A binder for this site on the S-protein homolog from olive (Olea europaea subsp. europaea) has to satisfy a chemically mixed surface. Strands and neighboring loops present leucines, valines and tyrosines among charged side chains and backbone polar groups. Covering the nonpolar parts is generally favorable, but any polar group cut off from water needs a new hydrogen-bond partner.

The target sequence: MGYKPIVYSKKFNINFVNDLSNPITVRCLRGDWTARTGVPPHGGVAQFSFDCKDRDKPPILAQMYTVDSYYDLSVDIDIQKGCKDCAERGCFWSVRQDGLYQLINGKWVKVGYWDPDR

The starting binder, a nanobody (VHH): QVQLVESGGGLVQPGGSLRLSCAASGFTLSGYTMGWFRQDPGKEREFVAALFWRSGRTAYADSVKGRFTISRDNAKNTLYLQMNNPKPEDTAVYYCARRKGFAGIKRESDYAYWGQGTQVTVSS

Here is the predicted structure of the unmutated complex.
């Protein structure tokens, strides 16, 4: 009985574009692991890379925030899905005044809000 | 492996006080927005309080505002719910939870990881 496993890329990249006029910080968390970087305004980009060997680990929480706001933007990034969808060209989010957008099939789709109560 | 364990429940008199604890393991609690919920048998879990990870800002259900206080101790990796002036309608199983990415704060579906709960009974 032959079974061919799904072939996953070795790594995948996620990219956060700062489309605000102020700097942001992007922080990725998984368990006790953390990585963070500051991102310049007006199109600055943060990139993080993840190993597809980790596809059974919990999702990565990406958090995006400015110094002058109480609120943050966030997204969970499932590693197995990232390995399928983001391996060849990466995945991209845009941090905007009204929320968080993701590039999906060539179009920006709103996927998050600065005020989770709204 | 993410784990949340509630404790400190029990019987309390109306007008007294009780502090619930939620010990977190497998993650650094201060990096996540956390919430407390409560549940009567046969009902959906009801939002009680949330603590935002970065700002330390808090949100409360109207029914508990001014009486309950959510807080954390980062050195102990523990979330708290201080219950002052409890009323019989506060009787429930209380749960702590960790918020998802791309989520609000008041719905059960906004949270991915839950404790097993601790019973609070306010005598009538």
């Amino acid at each position: 009985m032959g079974y061919k496993p799904i072939v996953y890329s070795k790594k995948f990249n996620i990219n956060f574009v700062n489309d605000l006029s102020n700097p942001i910080t992007v922080r990725c968390l998984r368990g006790d692991w953390t990585a963070r970087t500051g991102v310049p305004p007006h199109g600055g980009v943060a990139q993080f890379s993840f190993d597809c060997k980790d596809r059974d680990k919990p999702p990565i929480l990406a958090q995006m925030y400015t110094v002058d706001s109480y609120y943050d933007l966030s997204v969970d990034i499932d590693i197995q899905k990232g390995c399928k969808d983001c391996a060849e060209r990466g995945c991209f989010w845009s941090v905007r005044q009204d929320g968080l957008y993701q590039l999906i099939n060539g179009k920006w789709v709103k996927v998050g809000y600065w005020d989770p109560d709204r | 492996q993410v784990q949340l364990v509630e404790s400190g429940g029990g019987l309390v008199q109306p007008g007294g006080s009780l502090r619930l604890s939620c010990a977190a393991s497998g993650f650094t609690l201060s990096g996540y927005t956390m919430g407390w919920f409560r549940q009567d048998p046969g009902k959906e879990r009801e939002f009680v309080a949330a603590l935002f990870w970065r700002s330390g800002r808090t949100a409360y259900a109207d029914s508990v505002k001014g009486r309950f206080t959510i807080s954390r101790d980062n050195a102990k990796n523990t979330l708290y719910l201080q219950m002052n002036n409890p009323k019989p309608e506060d009787t429930a199983v209380y749960y702590c939870a960790r918020r998802k990415g791309f989520a609000g704060i008041k719905r059960e579906s906004d949270y991915a990881y839950w404790g097993q709960g601790t019973q609070v009974t306010v005598s009538s």

All structures and outcomes here are computed, so ahead and behind describe predicted interfaces and not measured affinities. Each trial mutates the reference, meaning the best design so far, and is compared with it. Numbering is sequential along each chain, not by an antibody scheme, and CDR1 to CDR3 are the nanobody's variable loops.

## Trial 1: position 54

R to Y at position 54, in CDR2, comes out behind in the prediction. In the reference, the arginine lies against target Y65 and hydrogen-bonds to the backbone of target T66 and S69. The variant cannot be placed reliably on the target. Arginine offers several donors to backbone carbonyls, an arrangement that tyrosine's lone hydroxyl probably cannot reproduce.

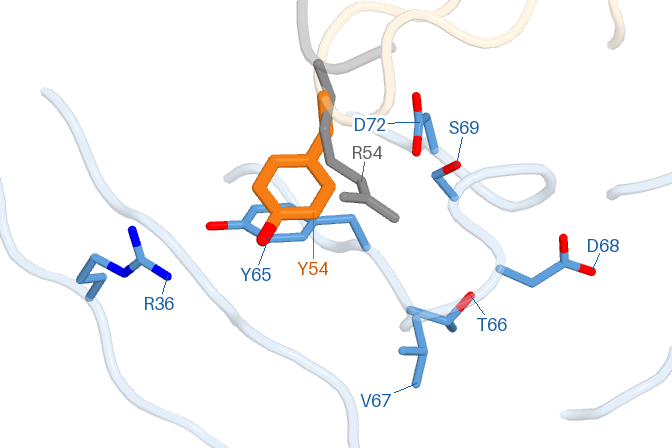
R to Y at position 54, with the old side chain gray, the new one orange, and target residues including Y65, T66 and S69 blue. Throughout, dashed lines are the polar contacts of just the one model drawn; the discussion ignores those that don't recur across predictions.

## Trial 2: position 105

With I to Y at position 105, in CDR3, the design comes out behind. The isoleucine rests against target D117, whereas the tyrosine variant has no dependable pose. A long, rigid ring may fit poorly where a compact branched chain sits, and the reference keeps I105.

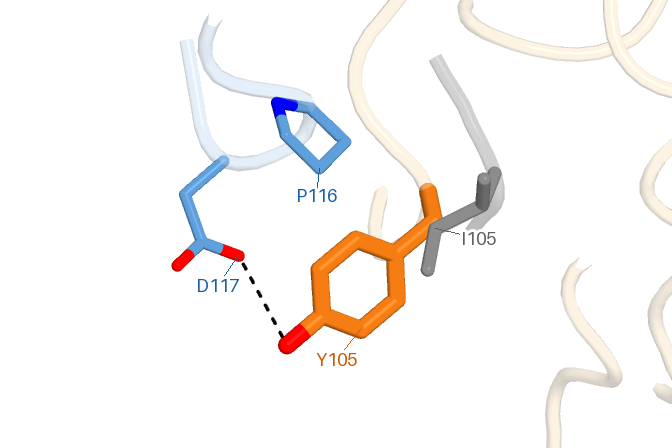
I to Y at position 105, beside target P116 and D117.

## Trial 3: position 99

The prediction puts R to S at position 99, in CDR3, behind the reference. The arginine only grazes target D72, S74 and P116, yet the complex becomes uncertain without it. Such light contacts do not explain the result, though the charge might complement target D72, or the long side chain might support the binder's own loop.

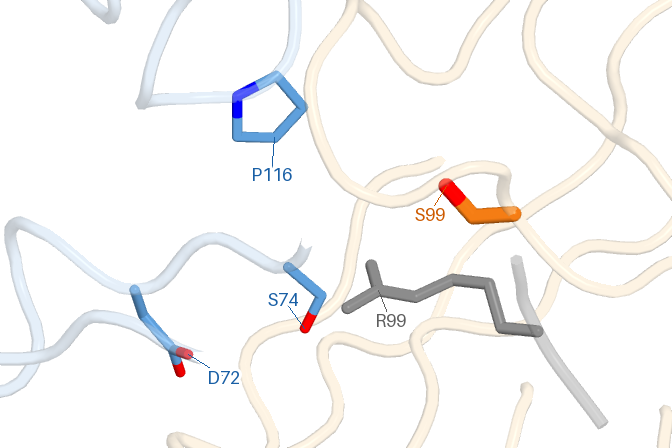
R to S at position 99, with target D72, S74 and P116.

## Trial 4: positions 32 and 57

Y to R at position 32, in CDR1, and R to P at position 57, in CDR2, together come out behind. Binder Y32 covers target L29 and L61, while binder R57 brushes target Y70 and Y71. No reliable new contacts emerge. A charge beside leucines could be costly, as could a proline constraining CDR2, but the trial cannot separate them.

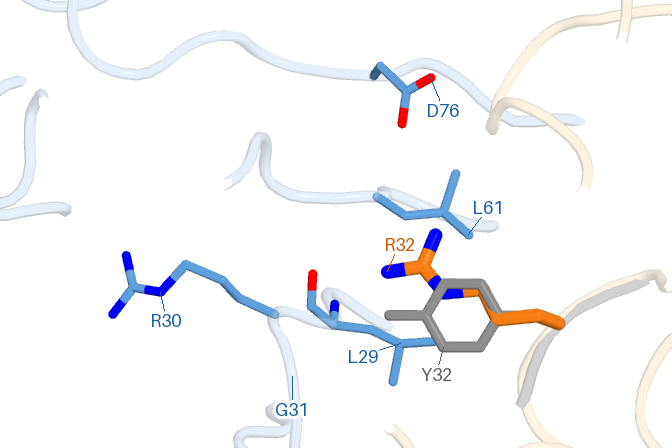
Y to R at position 32, overlaid on the reference pose near target L29, R30 and L61.

## Trial 5: position 103

A to F at position 103, in CDR3, comes out behind in the prediction. The alanine has no consistent target partner, and the phenylalanine variant finds no convincing placement. Lost side-chain contacts therefore offer no explanation. The ring may crowd the interface or alter the loop's shape.

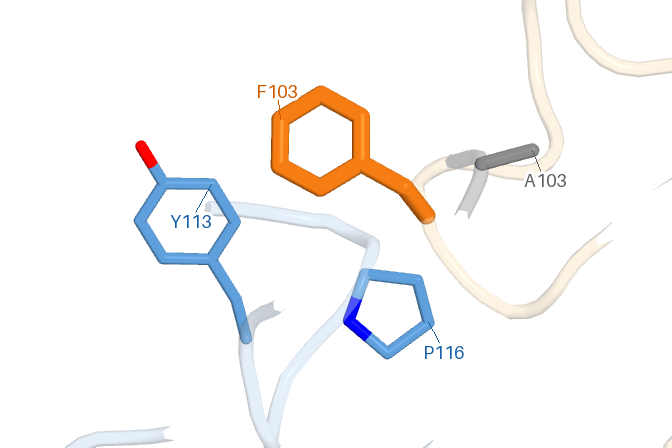
A to F at position 103, overlaid on the reference pose beside target Y113 and P116.

## Trial 6: positions 52 and 101

Combining F to G at position 52, in CDR2, with G to K at position 101, in CDR3, leaves the design behind. In the reference, binder F52 leans on target P116, and the backbone of binder G101 hydrogen-bonds to target D76. The variant's pose is unresolved. Removing the ring or adding bulk at a close backbone approach could each be responsible, despite lysine's potential attraction to aspartate.

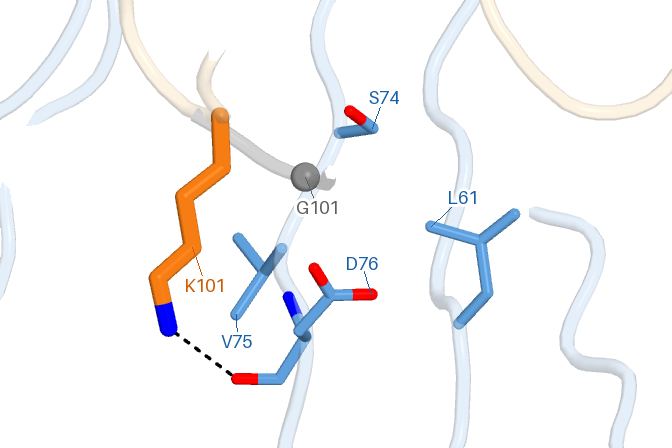
G to K at position 101, with target L61, S74, V75 and D76.

## Trial 7: position 32

Y to V at position 32 comes out behind. Tyrosine's packing against target L29 and L61 gives way to an uncertain complex. Valine is chemically compatible with leucine, so nonpolar character alone seems insufficient here. It lacks both the reach and the hydroxyl of tyrosine.

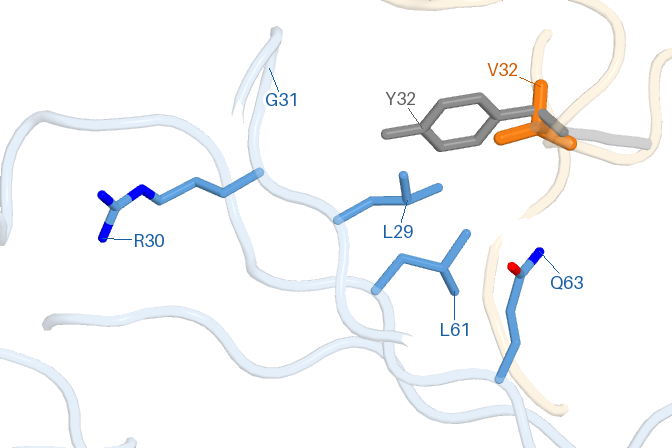
Y to V at position 32, near target L29, L61 and Q63.

## Trial 8: positions 54 and 99

The pair R to Q at position 54 and R to S at position 99 comes out behind. With no trustworthy pose, there is no evidence that glutamine preserves binder R54's bonds to the backbone of target T66 and S69, or that serine keeps binder R99's glancing contacts. The serine mutation is already unfavorable alone, so glutamine's own effect remains unknown.

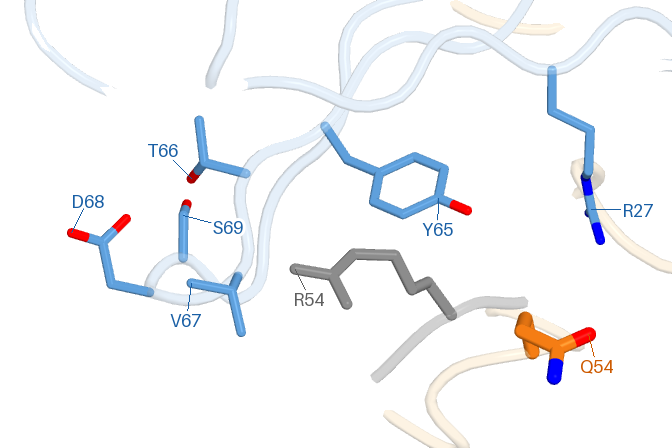
R to Q at position 54, superimposed on the reference pose near target Y65, T66 and S69.

## Trial 9: position 31

In CDR1, G to K at position 31 comes out behind in the prediction. The glycine hydrogen-bonds through its backbone to target Q63, and the lysine variant cannot be positioned with confidence. A long side chain may obstruct that approach, and its positive charge may be unwelcome near target R27.

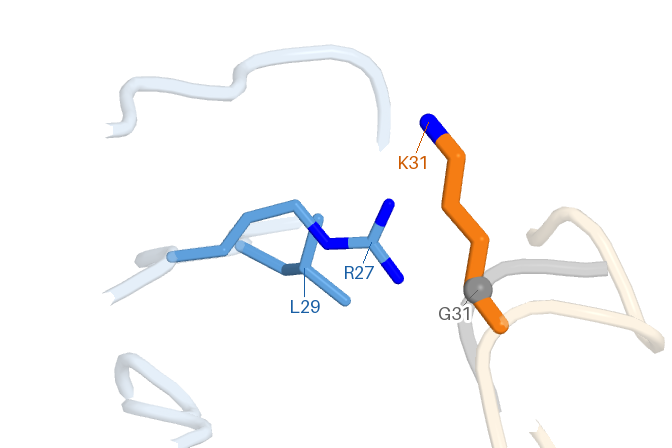
G to K at position 31, beside target R27 and L29.

## Trial 10: position 104

The design with G to P at position 104, in CDR3, comes out behind. The glycine makes no lasting target contact and the variant has no clear pose, so contacts do not reveal the cause. Glycine permits backbone angles that proline forbids, and the loop may need them.

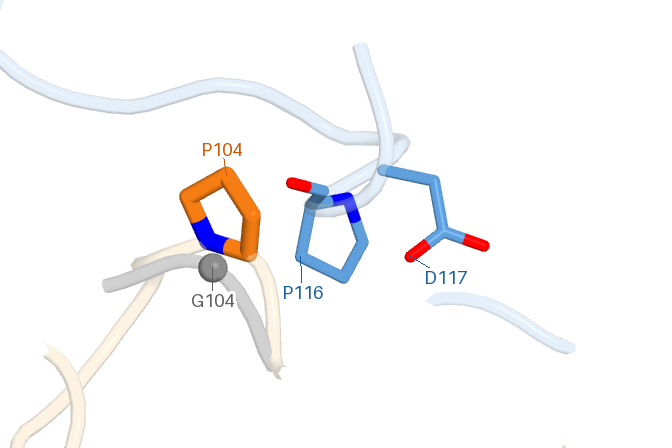
G to P at position 104, overlaid on the reference pose near target P116 and D117.

## Trial 11: position 101

G to Y at position 101 puts the design behind the reference. Glycine's backbone bond to target D76 has no dependable counterpart in the variant, whose placement is uncertain. This mutation isolates the position and suggests little room for a large side chain, a reading also consistent with the lysine in trial 6.

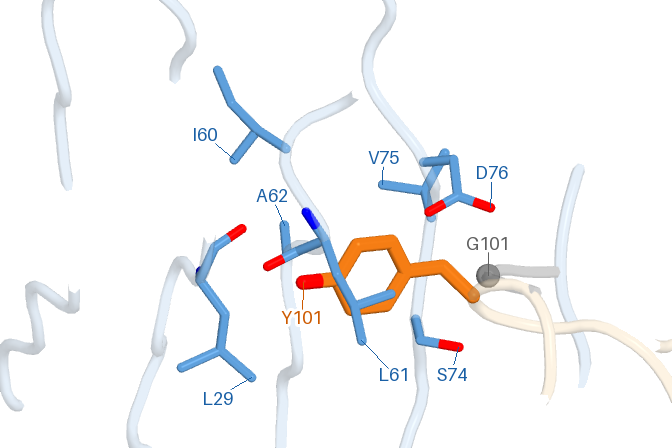
G to Y at position 101, superimposed on the reference pose among target L29, L61, S74 and D76.

## Trial 12: position 104

G to Y at position 104 comes out behind in the prediction. There is no steady glycine contact to lose, and no credible pose shows tyrosine gaining one. Since residues as different as proline and tyrosine both fall behind, glycine's small size or backbone freedom probably matters to CDR3.

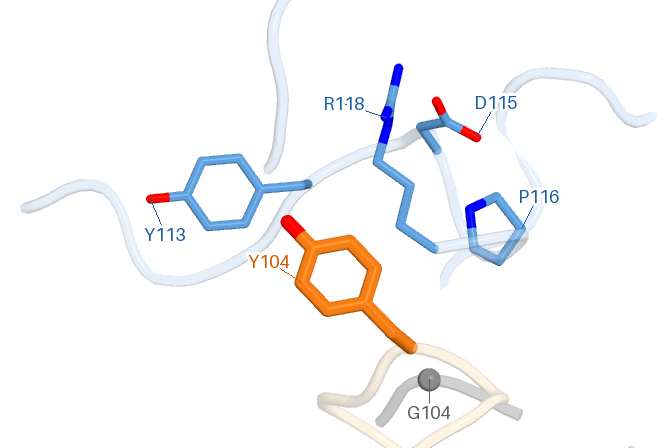
G to Y at position 104, with target Y113, D115, P116 and R118.

## Trial 13: positions 57 and 99

Made together, R to I at position 57 and R to F at position 99 come out behind. Binder R57 skims target Y70 and Y71, and binder R99 skims target D72, S74 and P116. Their hydrophobic replacements yield no well-defined complex. Losing positive charge near target D72 would fit the serine result at position 99, but neither mutation is isolated here.

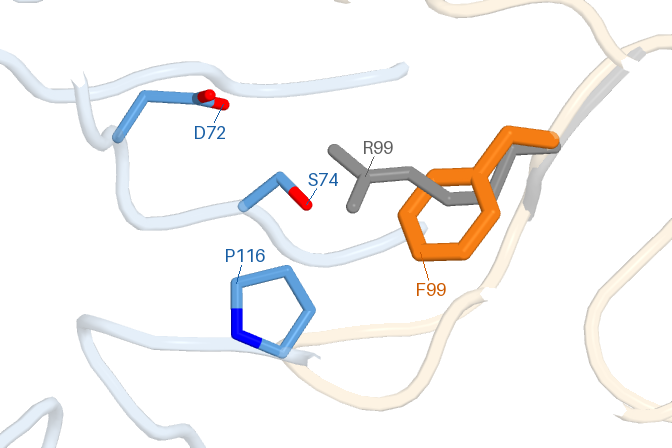
R to F at position 99, overlaid on the reference pose with target D72, S74 and P116.

## Trial 14: position 32

Y to F at position 32 comes out behind, leaving the starting design as the reference. Phenylalanine retains the ring that meets target L29 and L61, yet the variant lacks a reliable pose. That packing does not explain the difference. The hydroxyl, also absent with valine and arginine, may have a role these contacts do not capture.

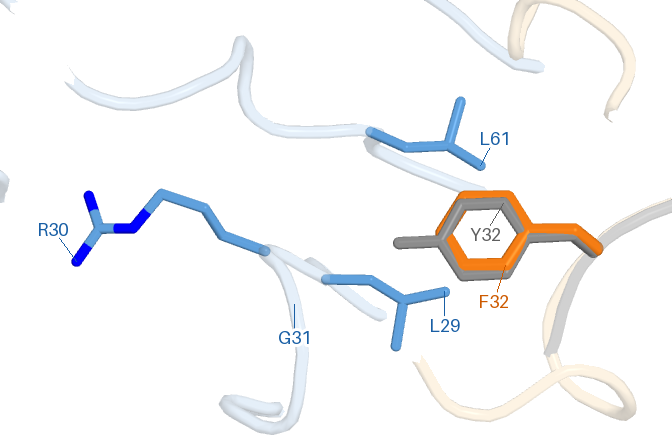
Y to F at position 32, superimposed on the reference pose near target L29, R30, G31 and L61.

## Trial 15: position 52

F to W at position 52 comes out ahead in the prediction and becomes the reference. Phenylalanine rests on target P116, whereas tryptophan rests on the adjacent D117. The mutation preserves a flat aromatic face while extending it, which plausibly lets CDR2 cover this target loop more effectively.

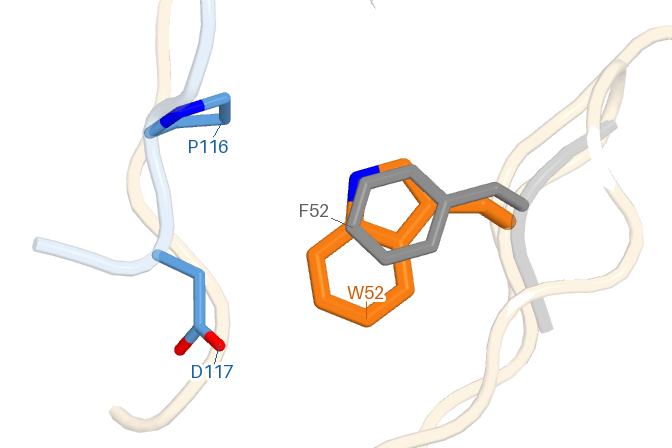
F to W at position 52, beside target P116 and D117.

## Trial 16: positions 55 and 102

S to H at position 55, in CDR2, and F to T at position 102, in CDR3, come out far ahead. Both join W52 in the reference.

Histidine keeps serine's packing against target Y70 and adds a hydrogen bond to the backbone of target S69. In the previous reference, binder F102 touches target V75 and V111 and makes backbone hydrogen bonds with target S74, including a backbone-to-backbone link. Threonine retains those bonds and the V75 contact but gives up V111. Elsewhere, binder R57 loses a hydrogen bond to target Y71, and binder I105 leaves target D117.

Histidine's added bond may help, and threonine, which favors extended backbones, may suit a segment lying against a target strand. Neither mutation can be credited alone for the large gain.

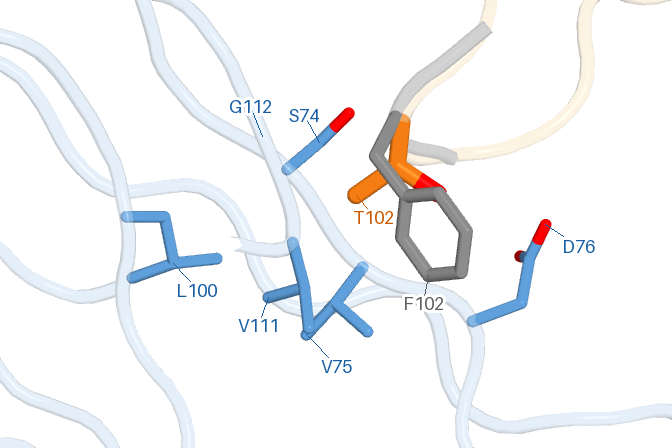
F to T at position 102, with target S74, V75 and V111.

## Trial 17: position 103

A to S at position 103 comes out ahead and is carried forward. In the preceding reference, alanine only brushes target P116. Serine settles against target G112 and Y113 and hydrogen-bonds to the Y113 backbone. A small polar group seems to suit a space where the phenylalanine of trial 5 may be too bulky.

The surrounding interface also shifts. Binder W52 gains packing against target Y71, binder R54 a hydrogen bond to target S69, and binder I105 contact with target P116. Meanwhile, binder H55 loses its contacts with target S69 and Y70, and binder T102 loses its backbone-to-backbone bond with target S74. The gain may reflect this whole rearrangement.

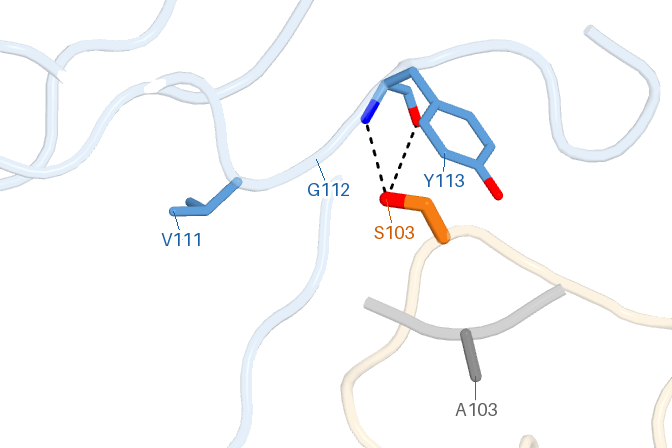
A to S at position 103, beside target V111, G112 and Y113.

## The resulting design

The best design overall is that of trial 17: QVQLVESGGGLVQPGGSLRLSCAASGFTLSGYTMGWFRQDPGKEREFVAALWWRHGRTAYADSVKGRFTISRDNAKNTLYLQMNNPKPEDTAVYYCARRKGTSGIKRESDYAYWGQGTQVTVSS

It carries F to W at position 52, S to H at position 55, F to T at position 102 and A to S at position 103. It comes out far ahead of the start, with a confidently predicted interface.

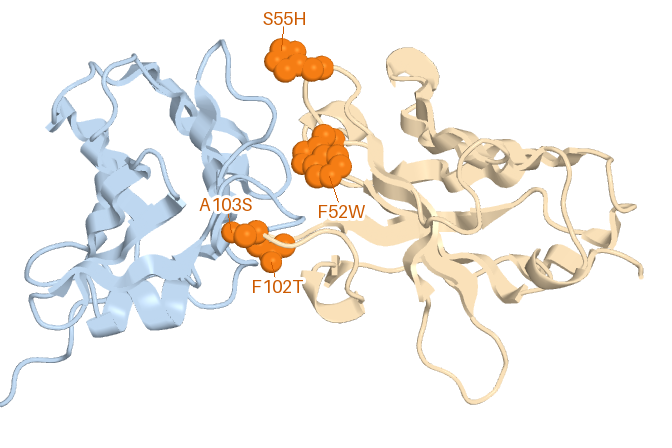
The whole final complex, with the target pale blue, the binder pale orange, and side chains that differ from the start as orange spheres.

## What this target wants

The predictions favor aromatic packing from CDR1 and CDR2. Binder Y32 covers target L29 and L61, and binder W52 meets target Y71 and P116. Binder W53, never varied, lies against target R27, Q63, Y65 and D72 and hydrogen-bonds to D72. Alongside these rings, binder R54 bonds to the backbone of target T66 and S69, and binder R57 to that of target Y70.

Along the target's strands, the predictions favor small residues that allow close hydrogen bonding: binder G31 with target R27 and Q63, binder G101 with target D76, and binder T102 with target S74. Just beyond, binder S103 reaches the backbone of target Y113, and binder I105 supplies compact packing against target P116. Binder H55 and T102 are supported only as a pair, and H55 keeps no steady contact in the final model.

The predictions argue against bulky side chains at binder positions 31, 101 and 103, proline or tyrosine at 104, and tyrosine at 54 or 105. They also favor keeping binder Y32, even over phenylalanine, and binder R99, despite its sparse contacts.